# Antibody variants against a DUF6966 domain-containing protein

The target, a DUF6966 domain-containing protein from Alphaproteobacteria: MKPPNLHPDLVDFMESLTHLEKLLAQHEKGHWLKKVRRVRQIAENSDGYCVQLFLGLYGGMGSFNDLVLDAPASANDLLHRERRRAYELAQVLR

The starting antibody Fv, numbered sequentially along each chain: VH: EVQLVQSGAEVKKPGESLKISCKGSGYDFEYDPVGWVRQMPGKGLEWMGYIDTFFDTIRYSEKFKVQVTISADKSISTAYLQWSSLKASDTAMYYCAREKYTSARTTALDVWGQGTLVTVSS VL: DIVMTQTPLSLSVTPGQPASISCRSSQSLALSGGKNLLHWYLQKPGQSPQLLIYEASKRASGVPDRFSGSGSGTDFTLKISRVEAEDVGVYYCMQNLYRLSTFGQGTKVEIK

A model of the two together, with the target as the first chain:
């Protein structure tokens, strides 16, 4: 029996959220981890509200997009790539 | 020099297990995913899946999802492709390749291993 | 699943002449920013595949400028302005729209 088909963009969005959560769990362990984890959990329930919540992380000064991890350059490169990936997918899914 | 070196050719019988390897060197192995590609004799290329070794996440082509297991040991910069029970139809050349990000949304297979020929015959 | 269809499947070319290979996808590969998530590979006889063109039109490192890619959306073309003997092999297009890839069937290019 095949699992339910999800929209491919949603599958990619969920993967990117998982990657972001892992980076934050390892290097931040606080505010942003809790927010991203919540977005991922809502996404797992196929609740479209996850997209609105995620895009809301990018508002204002000190937003998610301004975050720099106390971590090696390679981890911050991956953070940049995954944030951009998730943002682009959220825009497609909006 | 960026290289992917694969384990040697295998001759197996149906029902046997097999684990083939792909060792990366000359780059930060965890930075880009490793993809696997099958080529059946006389046929074209088929993308099987990738492993992102930094995040330990795996995506499979739907065709291969239950047929193979992709894994890695990042302490030795090595990705693996594994069958629990080989079939004659698994006879093929198997390539690993680096999935190099060309943008946030896409990768291209920019460096390829030499291939591992797997022959499964009764 | 995104289906990639190449035409022709086989091409016989006189050295020095141009060659053109078409690749069509079952759905658009374009992002809103204009990028097309389509790549081209060459597999020379007895060798591993190699990347030629990424994102529809960008040449990979070391690829001669006689190779060019074009197209958008669902229709893409690889051109070789002057085919040389070392260009023989099978050419594949590949989509990577959802980080899940699909190859075309391949186009075998031979020298006549």
């Amino acid at each position: 029996m095949k699992p339910p088909n999800l929209h491919p963009d949603l599958v990619d969005f969920m993967e990117s959220l998982t990657h972001l959560e892992k980076l934050l769990a390892q290097h931040e362990k606080g505010h942003w981890l809790k927010k991203v984890r919540r977005v991922r959990q809502i996404a797992e329930n196929s609740d479209g509200y996850c997209v609105q919540l995620f895009l809301g992380l990018y508002g204002g000064m000190g937003s998610f997009n301004d975050l720099v991890l106390d971590a090696p350059a390679s981890a911050n490169d991956l953070l940049h790539r995954e944030r951009r990936r998730a943002y682009e997918l959220a825009q497609v899914l909006r | 020099e960026v290289q992917l070196v694969q384990s040697g050719a295998e001759v197996k019988k149906p029902g046997e297990s097999l684990k083939i390897s792909c060792k990366g060197s000359g780059y930060d192995f965890e930075y880009d995913p490793v993809g696997w590609v099958r080529q059946m004799p006389g046929k074209g290329l088929e993308w099987m899946g990738y492993i992102d070794t930094f995040f330990d996440t795996i995506r499979y082509s739907e065709k291969f999802k239950v047929q193979v297991t992709i894994s890695a040991d990042k302490s030795i910069s090595t990705a693996y492709l594994q069958w629990s029970s080989l079939k004659a139809s698994d006879t093929a050349m198997y390539y690993c390749a680096r999935e190099k990000y060309t943008s946030a949304r896409t990768t291209a297979l920019d460096v390829w291993g030499q291939g591992t020929l797997v022959t499964v015959s009764s | 699943d995104i289906v990639m269809t190449q035409t022709p499947l086989s091409l016989s070319v006189t050295p020095g002449q141009p060659a053109s290979i078409s690749c069509r996808s079952s759905q658009s590969l374009a992002l809103s920013g204009g990028k097309n998530l389509l790549h081209w590979y060459l597999q020379k006889p007895g060798q591993s595949p190699q990347l030629l063109i990424y994102e529809a039109s960008k040449r990979a490192s070391g690829v001669p400028d006689r190779f060019s890619g074009s197209g958008s959306g669902t229709d893409f073309t690889l051109k070789i302005s002057r085919v040389e003997a070392e260009d023989v092999g099978v050419y594949y297009c590949m989509q990577n729209l959802y980080r899940l890839s699909t190859f075309g069937q391949g186009t075998k290019v031979e020298i006549k």

All structures and outcomes here are computed predictions, untested by experiment.

## VH F54→I and VL L31→S

VH F54 rests against target L23 and L78, while VL L31 grazes target E88. With isoleucine and serine in their places, is predicted binding up, down or flat?

Down, sharply. The variant cannot be placed reliably on the target, and the start remains the running best. Isoleucine may cover the two leucines less well than a ring does, though either substitution could be responsible.

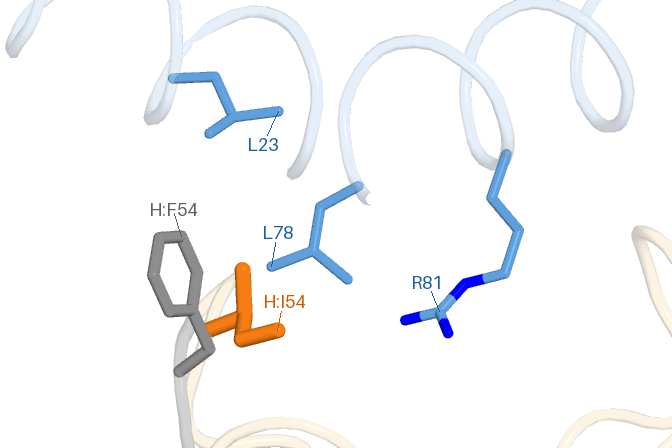
VH F54→I, overlaid on the earlier pose, with the old side chain gray, the new one orange, and target L23, L78 and R81 blue. Each close-up shows one of several predicted models, with close polar atoms joined by dashes; the description keeps to bonds found in a majority of the models.

## VH R59→Y and VH R105→K

VH R59 forms salt bridges with target D12 and E15. VH R105 pairs with target D9 and lies against E88 and L89. Are tyrosine and lysine likely to reinforce the interaction?

No, they likely undermine it severely, and no dependable complex emerges. Lysine keeps its position's positive charge but tyrosine does not, so the loss of the VH R59 salt bridges is a plausible cause.

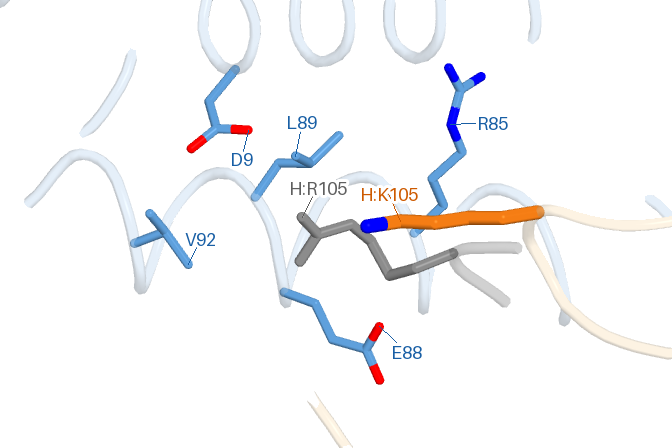
VH R105→K beside target D9, E88 and L89.

## VH F55→H and VL L31→Y

VH F55 nestles among target H19, K22, L23, L78 and E82, whereas VL L31 only skims target E88. Do histidine and tyrosine reduce predicted affinity?

Yes, it seems to fall steeply, leaving the binding geometry uncertain. The smaller, more polar histidine probably fills the phenylalanine's niche poorly, although the added bulk on VL may also matter.

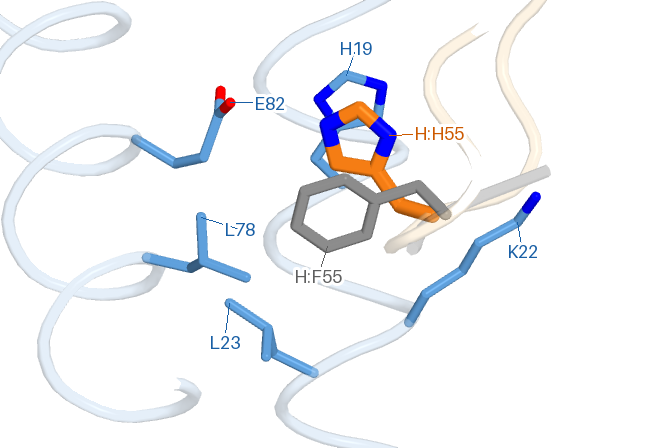
VH F55→H, overlaid on the earlier pose, among target H19, K22, L23 and L78.

## VH Y50→L and VH F54→Y

VH Y50 hydrogen-bonds to target E15, and VH F54 covers target L23 and L78. After these substitutions, is modelled binding up, down or flat?

Up, and this variant becomes the running best. VH Y54 keeps both leucine contacts and adds a hydrogen bond to target H27, while VH Y31 settles against target R81. VH L50 makes no lasting contact, so the new hydroxyl may explain the gain, but the two substitutions are not tested separately.

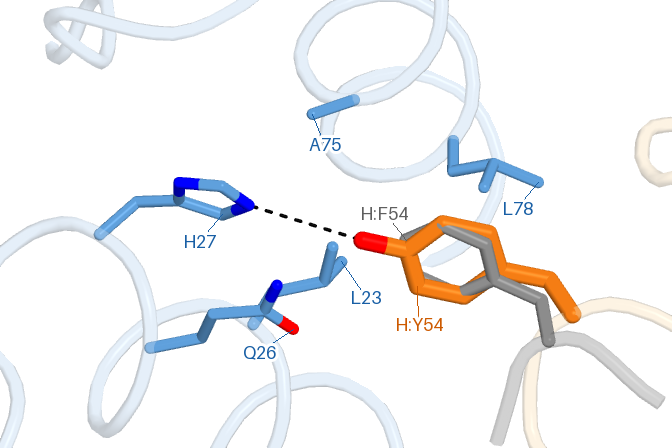
VH F54→Y near target L23, H27 and L78.

## VH T57→H and VH R59→H

VH T57 touches and hydrogen-bonds to target H19, and VH R59 pairs with target D12 and E15. Is the interaction likely to be reinforced by two histidines?

No, it is likely undermined. Both hydrogen-bond to target E15, and VH H57 also bonds to target H19, but the arginine's salt bridges are gone. Mostly neutral histidine is presumably a poorer partner for this acidic patch.

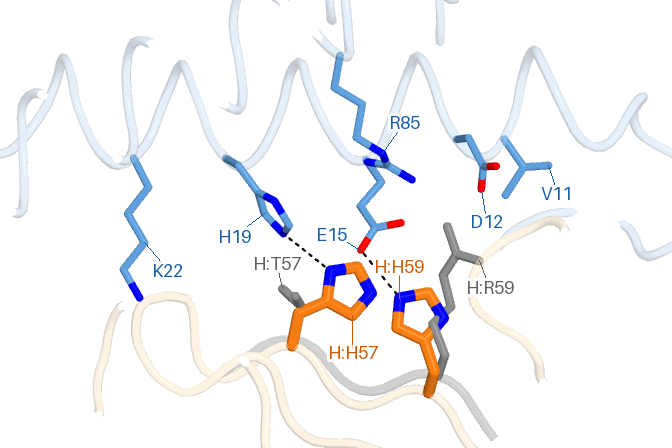
VH T57→H and VH R59→H facing target D12, E15 and H19.

## VH T57→N and VL Y98→W

VH T57 bonds to target H19, and VL Y98 leans on target P8. Do asparagine and tryptophan lower the computed affinity?

Yes, it seems to decrease. VL W98 spreads over target P8, D9 and D12 and hydrogen-bonds to D9. VH N57 still touches target H19 but bonds to E15 instead, and VH Y31 loses its packing against target R81. These losses may outweigh the larger ring's added contacts.

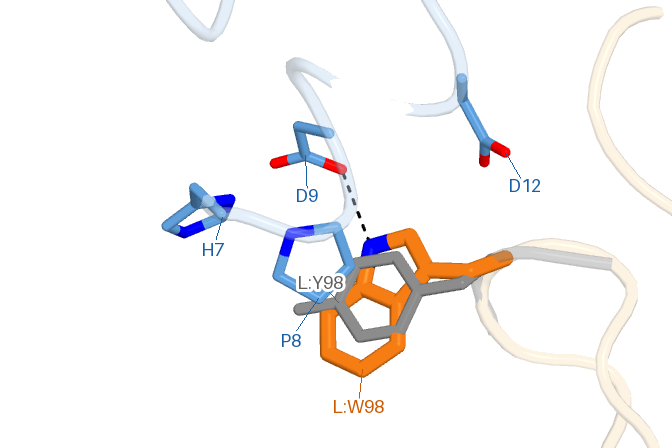
VL Y98→W beside target P8, D9 and D12.

## VH Y31→D and VH D52→F

VH Y31 lies against target D77, L78 and R81, while VH D52 sits near the similarly charged target E15. With aspartate replacing the first and phenylalanine the second, is predicted binding up, down or flat?

Flat, so the running best stands. VH F52 meets target E15 and H19, VH D31 hardly reaches the target, and VH R105 shifts its salt bridge from target D9 to E88. Relief of charge repulsion may offset the lost tyrosine packing.

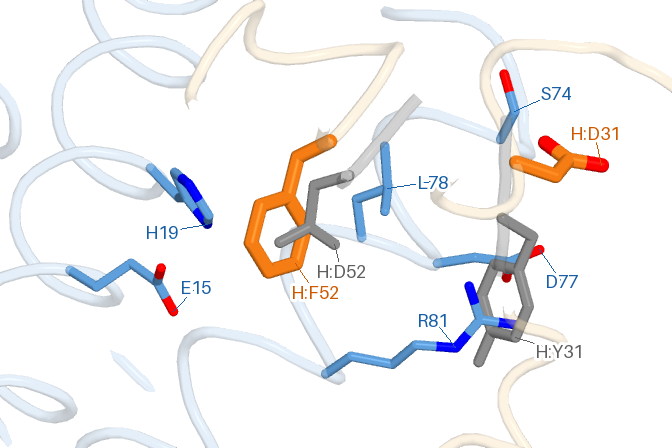
VH Y31→D and VH D52→F with target E15, H19, L78 and R81.

## VH Y54→F and VH K100→L

VH Y54 covers target L23 and L78 and bonds to H27, while VH K100 has no stable target contact. Are phenylalanine and leucine likely to strengthen the interaction?

No, they likely weaken it greatly, and the complex cannot be modelled with confidence. The missing hydroxyl seems an incomplete explanation, since the start also has VH F54. VH K100 might support its loop's shape, but the contacts do not settle this.

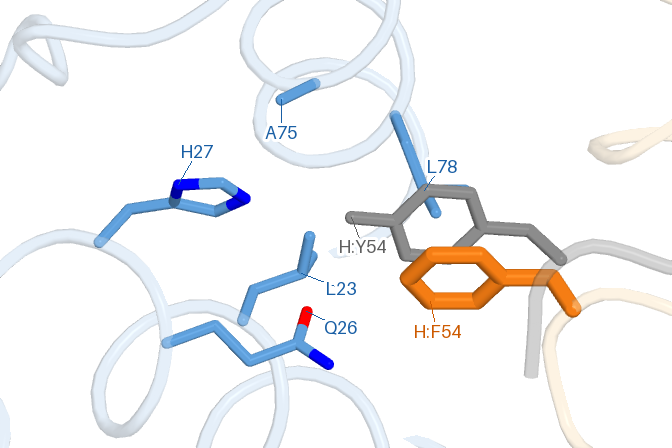
VH Y54→F near target L23, H27 and L78.

## VH Y31→L and VH Y101→R

Both tyrosines press against target R81, and VH Y31 also meets target D77 and L78. Does replacing them reduce expected affinity?

Yes, it seems to drop heavily, with no trustworthy placement of the antibody. Aromatic rings suit arginine's flat, charged end, so removing both and bringing a positive charge near target R81 is probably costly.

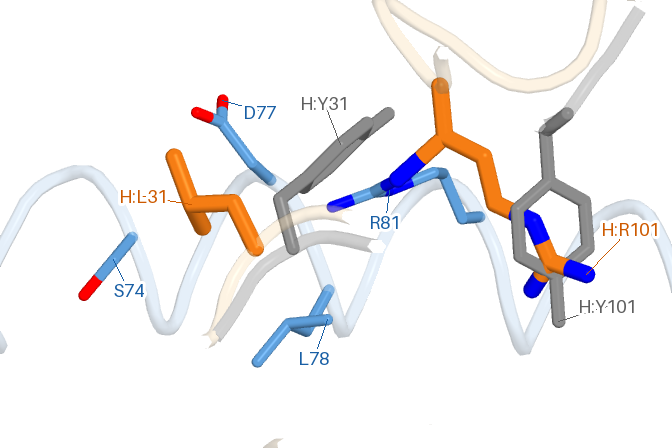
VH Y31→L and VH Y101→R around target D77, L78 and R81.

## VH A104→G and VL S32→D

VH A104 tucks against target R84 and R85, and VL S32 brushes target V92. With glycine and aspartate, is computed binding up, down or flat?

Far down, and the binding mode is unresolved. Glycine may remove packing and loosen the loop, while aspartate may sit badly beside a nonpolar valine.

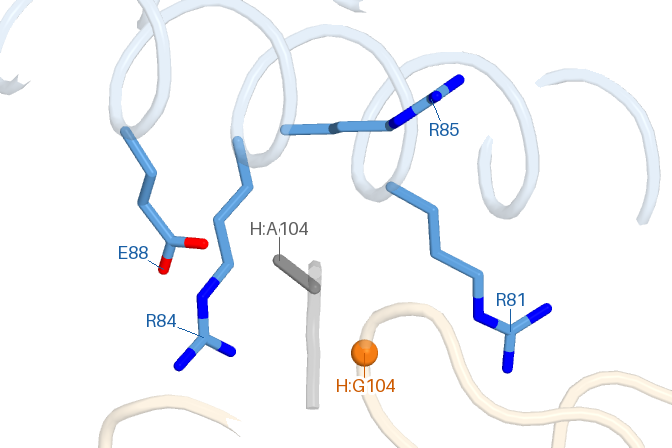
VH A104→G beside target R84 and R85.

## VH R59→M and VL Y98→F

VH R59 bridges to target D12 and E15, and VL Y98 touches target P8. Is the interaction likely to be reinforced by these less polar replacements?

No, it is likely much weaker, and no convincing arrangement appears. Methionine cannot form salt bridges, which fits the earlier setbacks on replacing VH R59, though the lost VL hydroxyl could contribute.

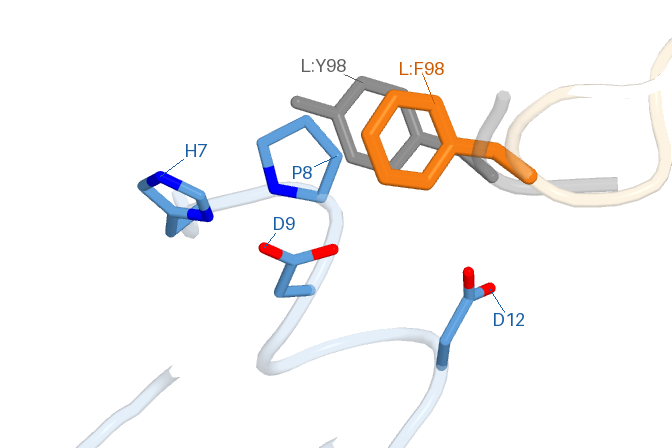
VL Y98→F beside target P8, D9 and D12.

## VH D52→F and VH A104→P

VH D52 lies close to acidic target E15, and VH A104 contacts target R84 and R85. Do phenylalanine and proline reduce predicted affinity?

No, it seems to increase, and both join the running best. VH F52 lies against target H19 and L78, while VH P104 keeps alanine's contacts and adds target E88. Trading repulsion for packing plausibly helps, this time with VH Y31 intact, and proline may steady its loop.

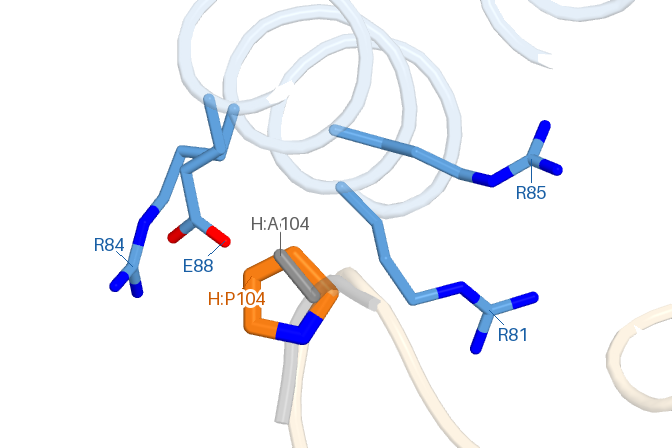
VH A104→P beside target R84, R85 and E88.

## VH F55→Y and VL R99→Y

VH F55 sits among target H19, K22, L23 and E82, with a backbone hydrogen bond to K22. VL R99 pairs with target E15 but lies near positive R85. With tyrosine at both positions, is modelled binding up, down or flat?

Down. VH Y55 bonds to target E82 instead of K22, and VL Y99 merely grazes target D12. VH Y31 and VH F52 also lose some earlier contacts. The missing salt bridge and shifted packing probably outweigh any relief of repulsion.

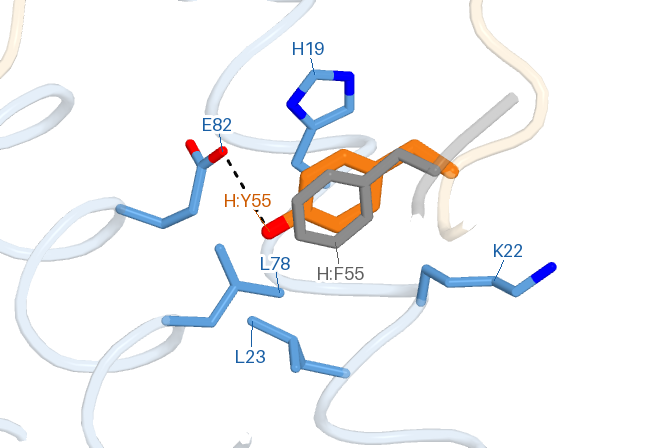
VH F55→Y among target H19, K22, L23 and E82.

## VH L50→Y and VH R105→S

VH L50 has no consistent target partner, while VH R105 pairs with target D9 and rests on E88 and L89. Are tyrosine and serine likely to reinforce the interaction?

Yes, they likely do, making this the running best. VH Y50 regains its hydrogen bond to target E15. VH S105 bonds to target E88 and makes a backbone hydrogen bond with R85, while VL Y98 reaches target L89. Together these may more than repay the lost salt bridge.

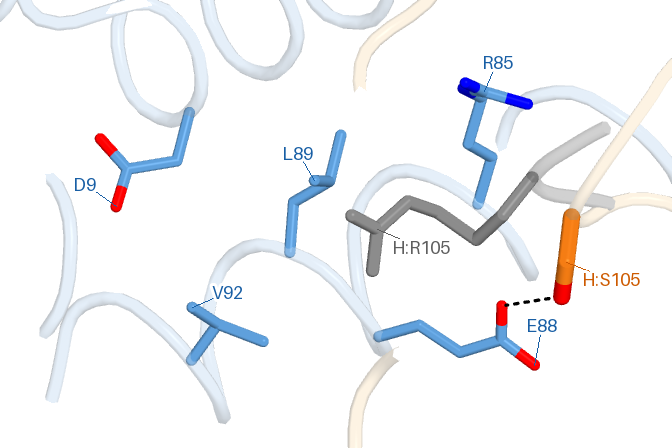
VH R105→S near target D9, R85, E88 and L89.

## VH T57→K and VL S32→R

VH T57 hydrogen-bonds to target H19, and VL S32 lightly touches target E88, Q91 and V92. Do two added positive charges lower the expected affinity?

Yes, it seems to decrease sharply. New salt bridges link VH K57 to target E15 and VL R32 to target D9 and D12. However, VH K57 and VH F52 miss target H19, and the hydrogen bonds of VH Y50 and VH F55 disappear. The long side chains may gain their partners by disturbing the surrounding fit.

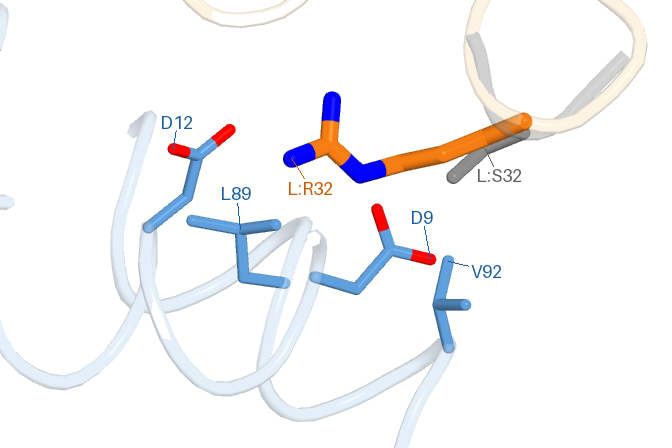
VL S32→R near target D9, D12 and L89, with the earlier binder overlaid on the new pose.

## VH F55→Y and VL Y98→Q

VH F55 contacts target H19, K22, L23, L78 and E82, and VL Y98 spans target P8, D9, D12 and L89. With tyrosine and glutamine, is predicted binding up, down or flat?

Down, by a wide margin. VL Q98 only skims target D12. VH Y55 again bonds to target E82 instead of K22, and it loses L23. Lost aromatic coverage on VL and a poorly accommodated hydroxyl on VH may both contribute.

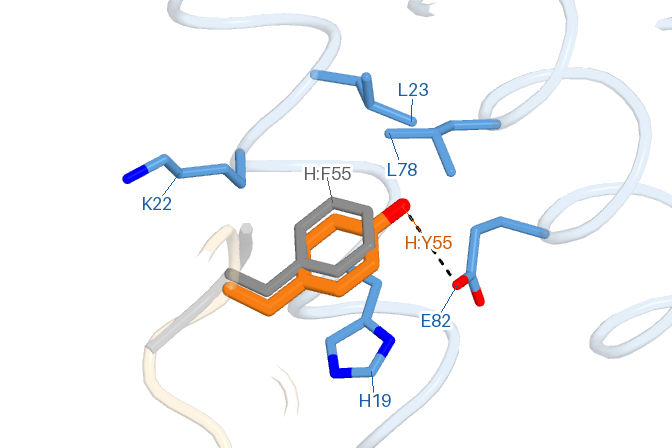
VH F55→Y among target K22, L23, L78 and E82.

## What this target wants from a binder

The overall best design carries VH D52→F, F54→Y, A104→P and R105→S, with VH Y50 restored, and is predicted to bind far better than the start.

Its sequence: VH: EVQLVQSGAEVKKPGESLKISCKGSGYDFEYDPVGWVRQMPGKGLEWMGYIFTYFDTIRYSEKFKVQVTISADKSISTAYLQWSSLKASDTAMYYCAREKYTSPSTTALDVWGQGTLVTVSS VL: DIVMTQTPLSLSVTPGQPASISCRSSQSLALSGGKNLLHWYLQKPGQSPQLLIYEASKRASGVPDRFSGSGSGTDFTLKISRVEAEDVGVYYCMQNLYRLSTFGQGTKVEIK

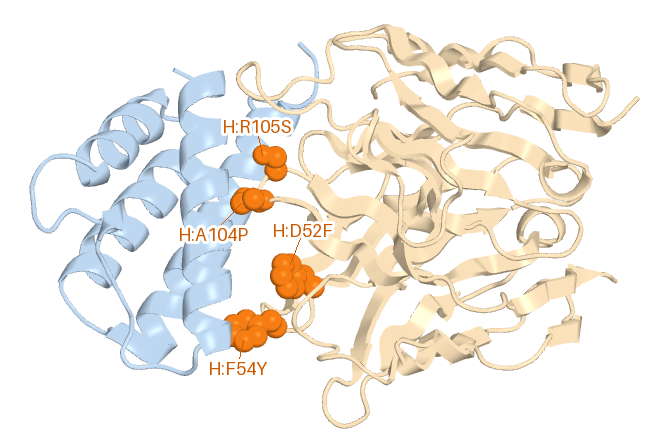
The final complex, with the target pale blue, the binder pale orange and the side chains that differ from the start as orange spheres.

The predictions favor aromatic rings against the target's helices: VH F52, Y54 and F55 over the patch formed by target H19, L23 and L78, and VL Y98 across target P8, D9, D12 and L89. Around target R81 they favor VH Y31 and Y101, with VH D32 supplying a salt bridge. The bond from VH Y54 to target H27 is absent from the final model, so its packing looks like the steadier feature.

Acidic target D12 and E15 appear best served by VH R59 and VL R99, plus a hydrogen bond from VH Y50. Compact residues are favored elsewhere: VH T57 at target H19, and VH P104 and S105 along target R84, R85 and E88.

The predictions argue against removing those arginines or rings, making VH F55 more polar, enlarging VH T57 or putting glycine at VH position 104. New salt bridges alone do not ensure a better result. Because every substitution comes paired with another, each single-position preference remains an inference.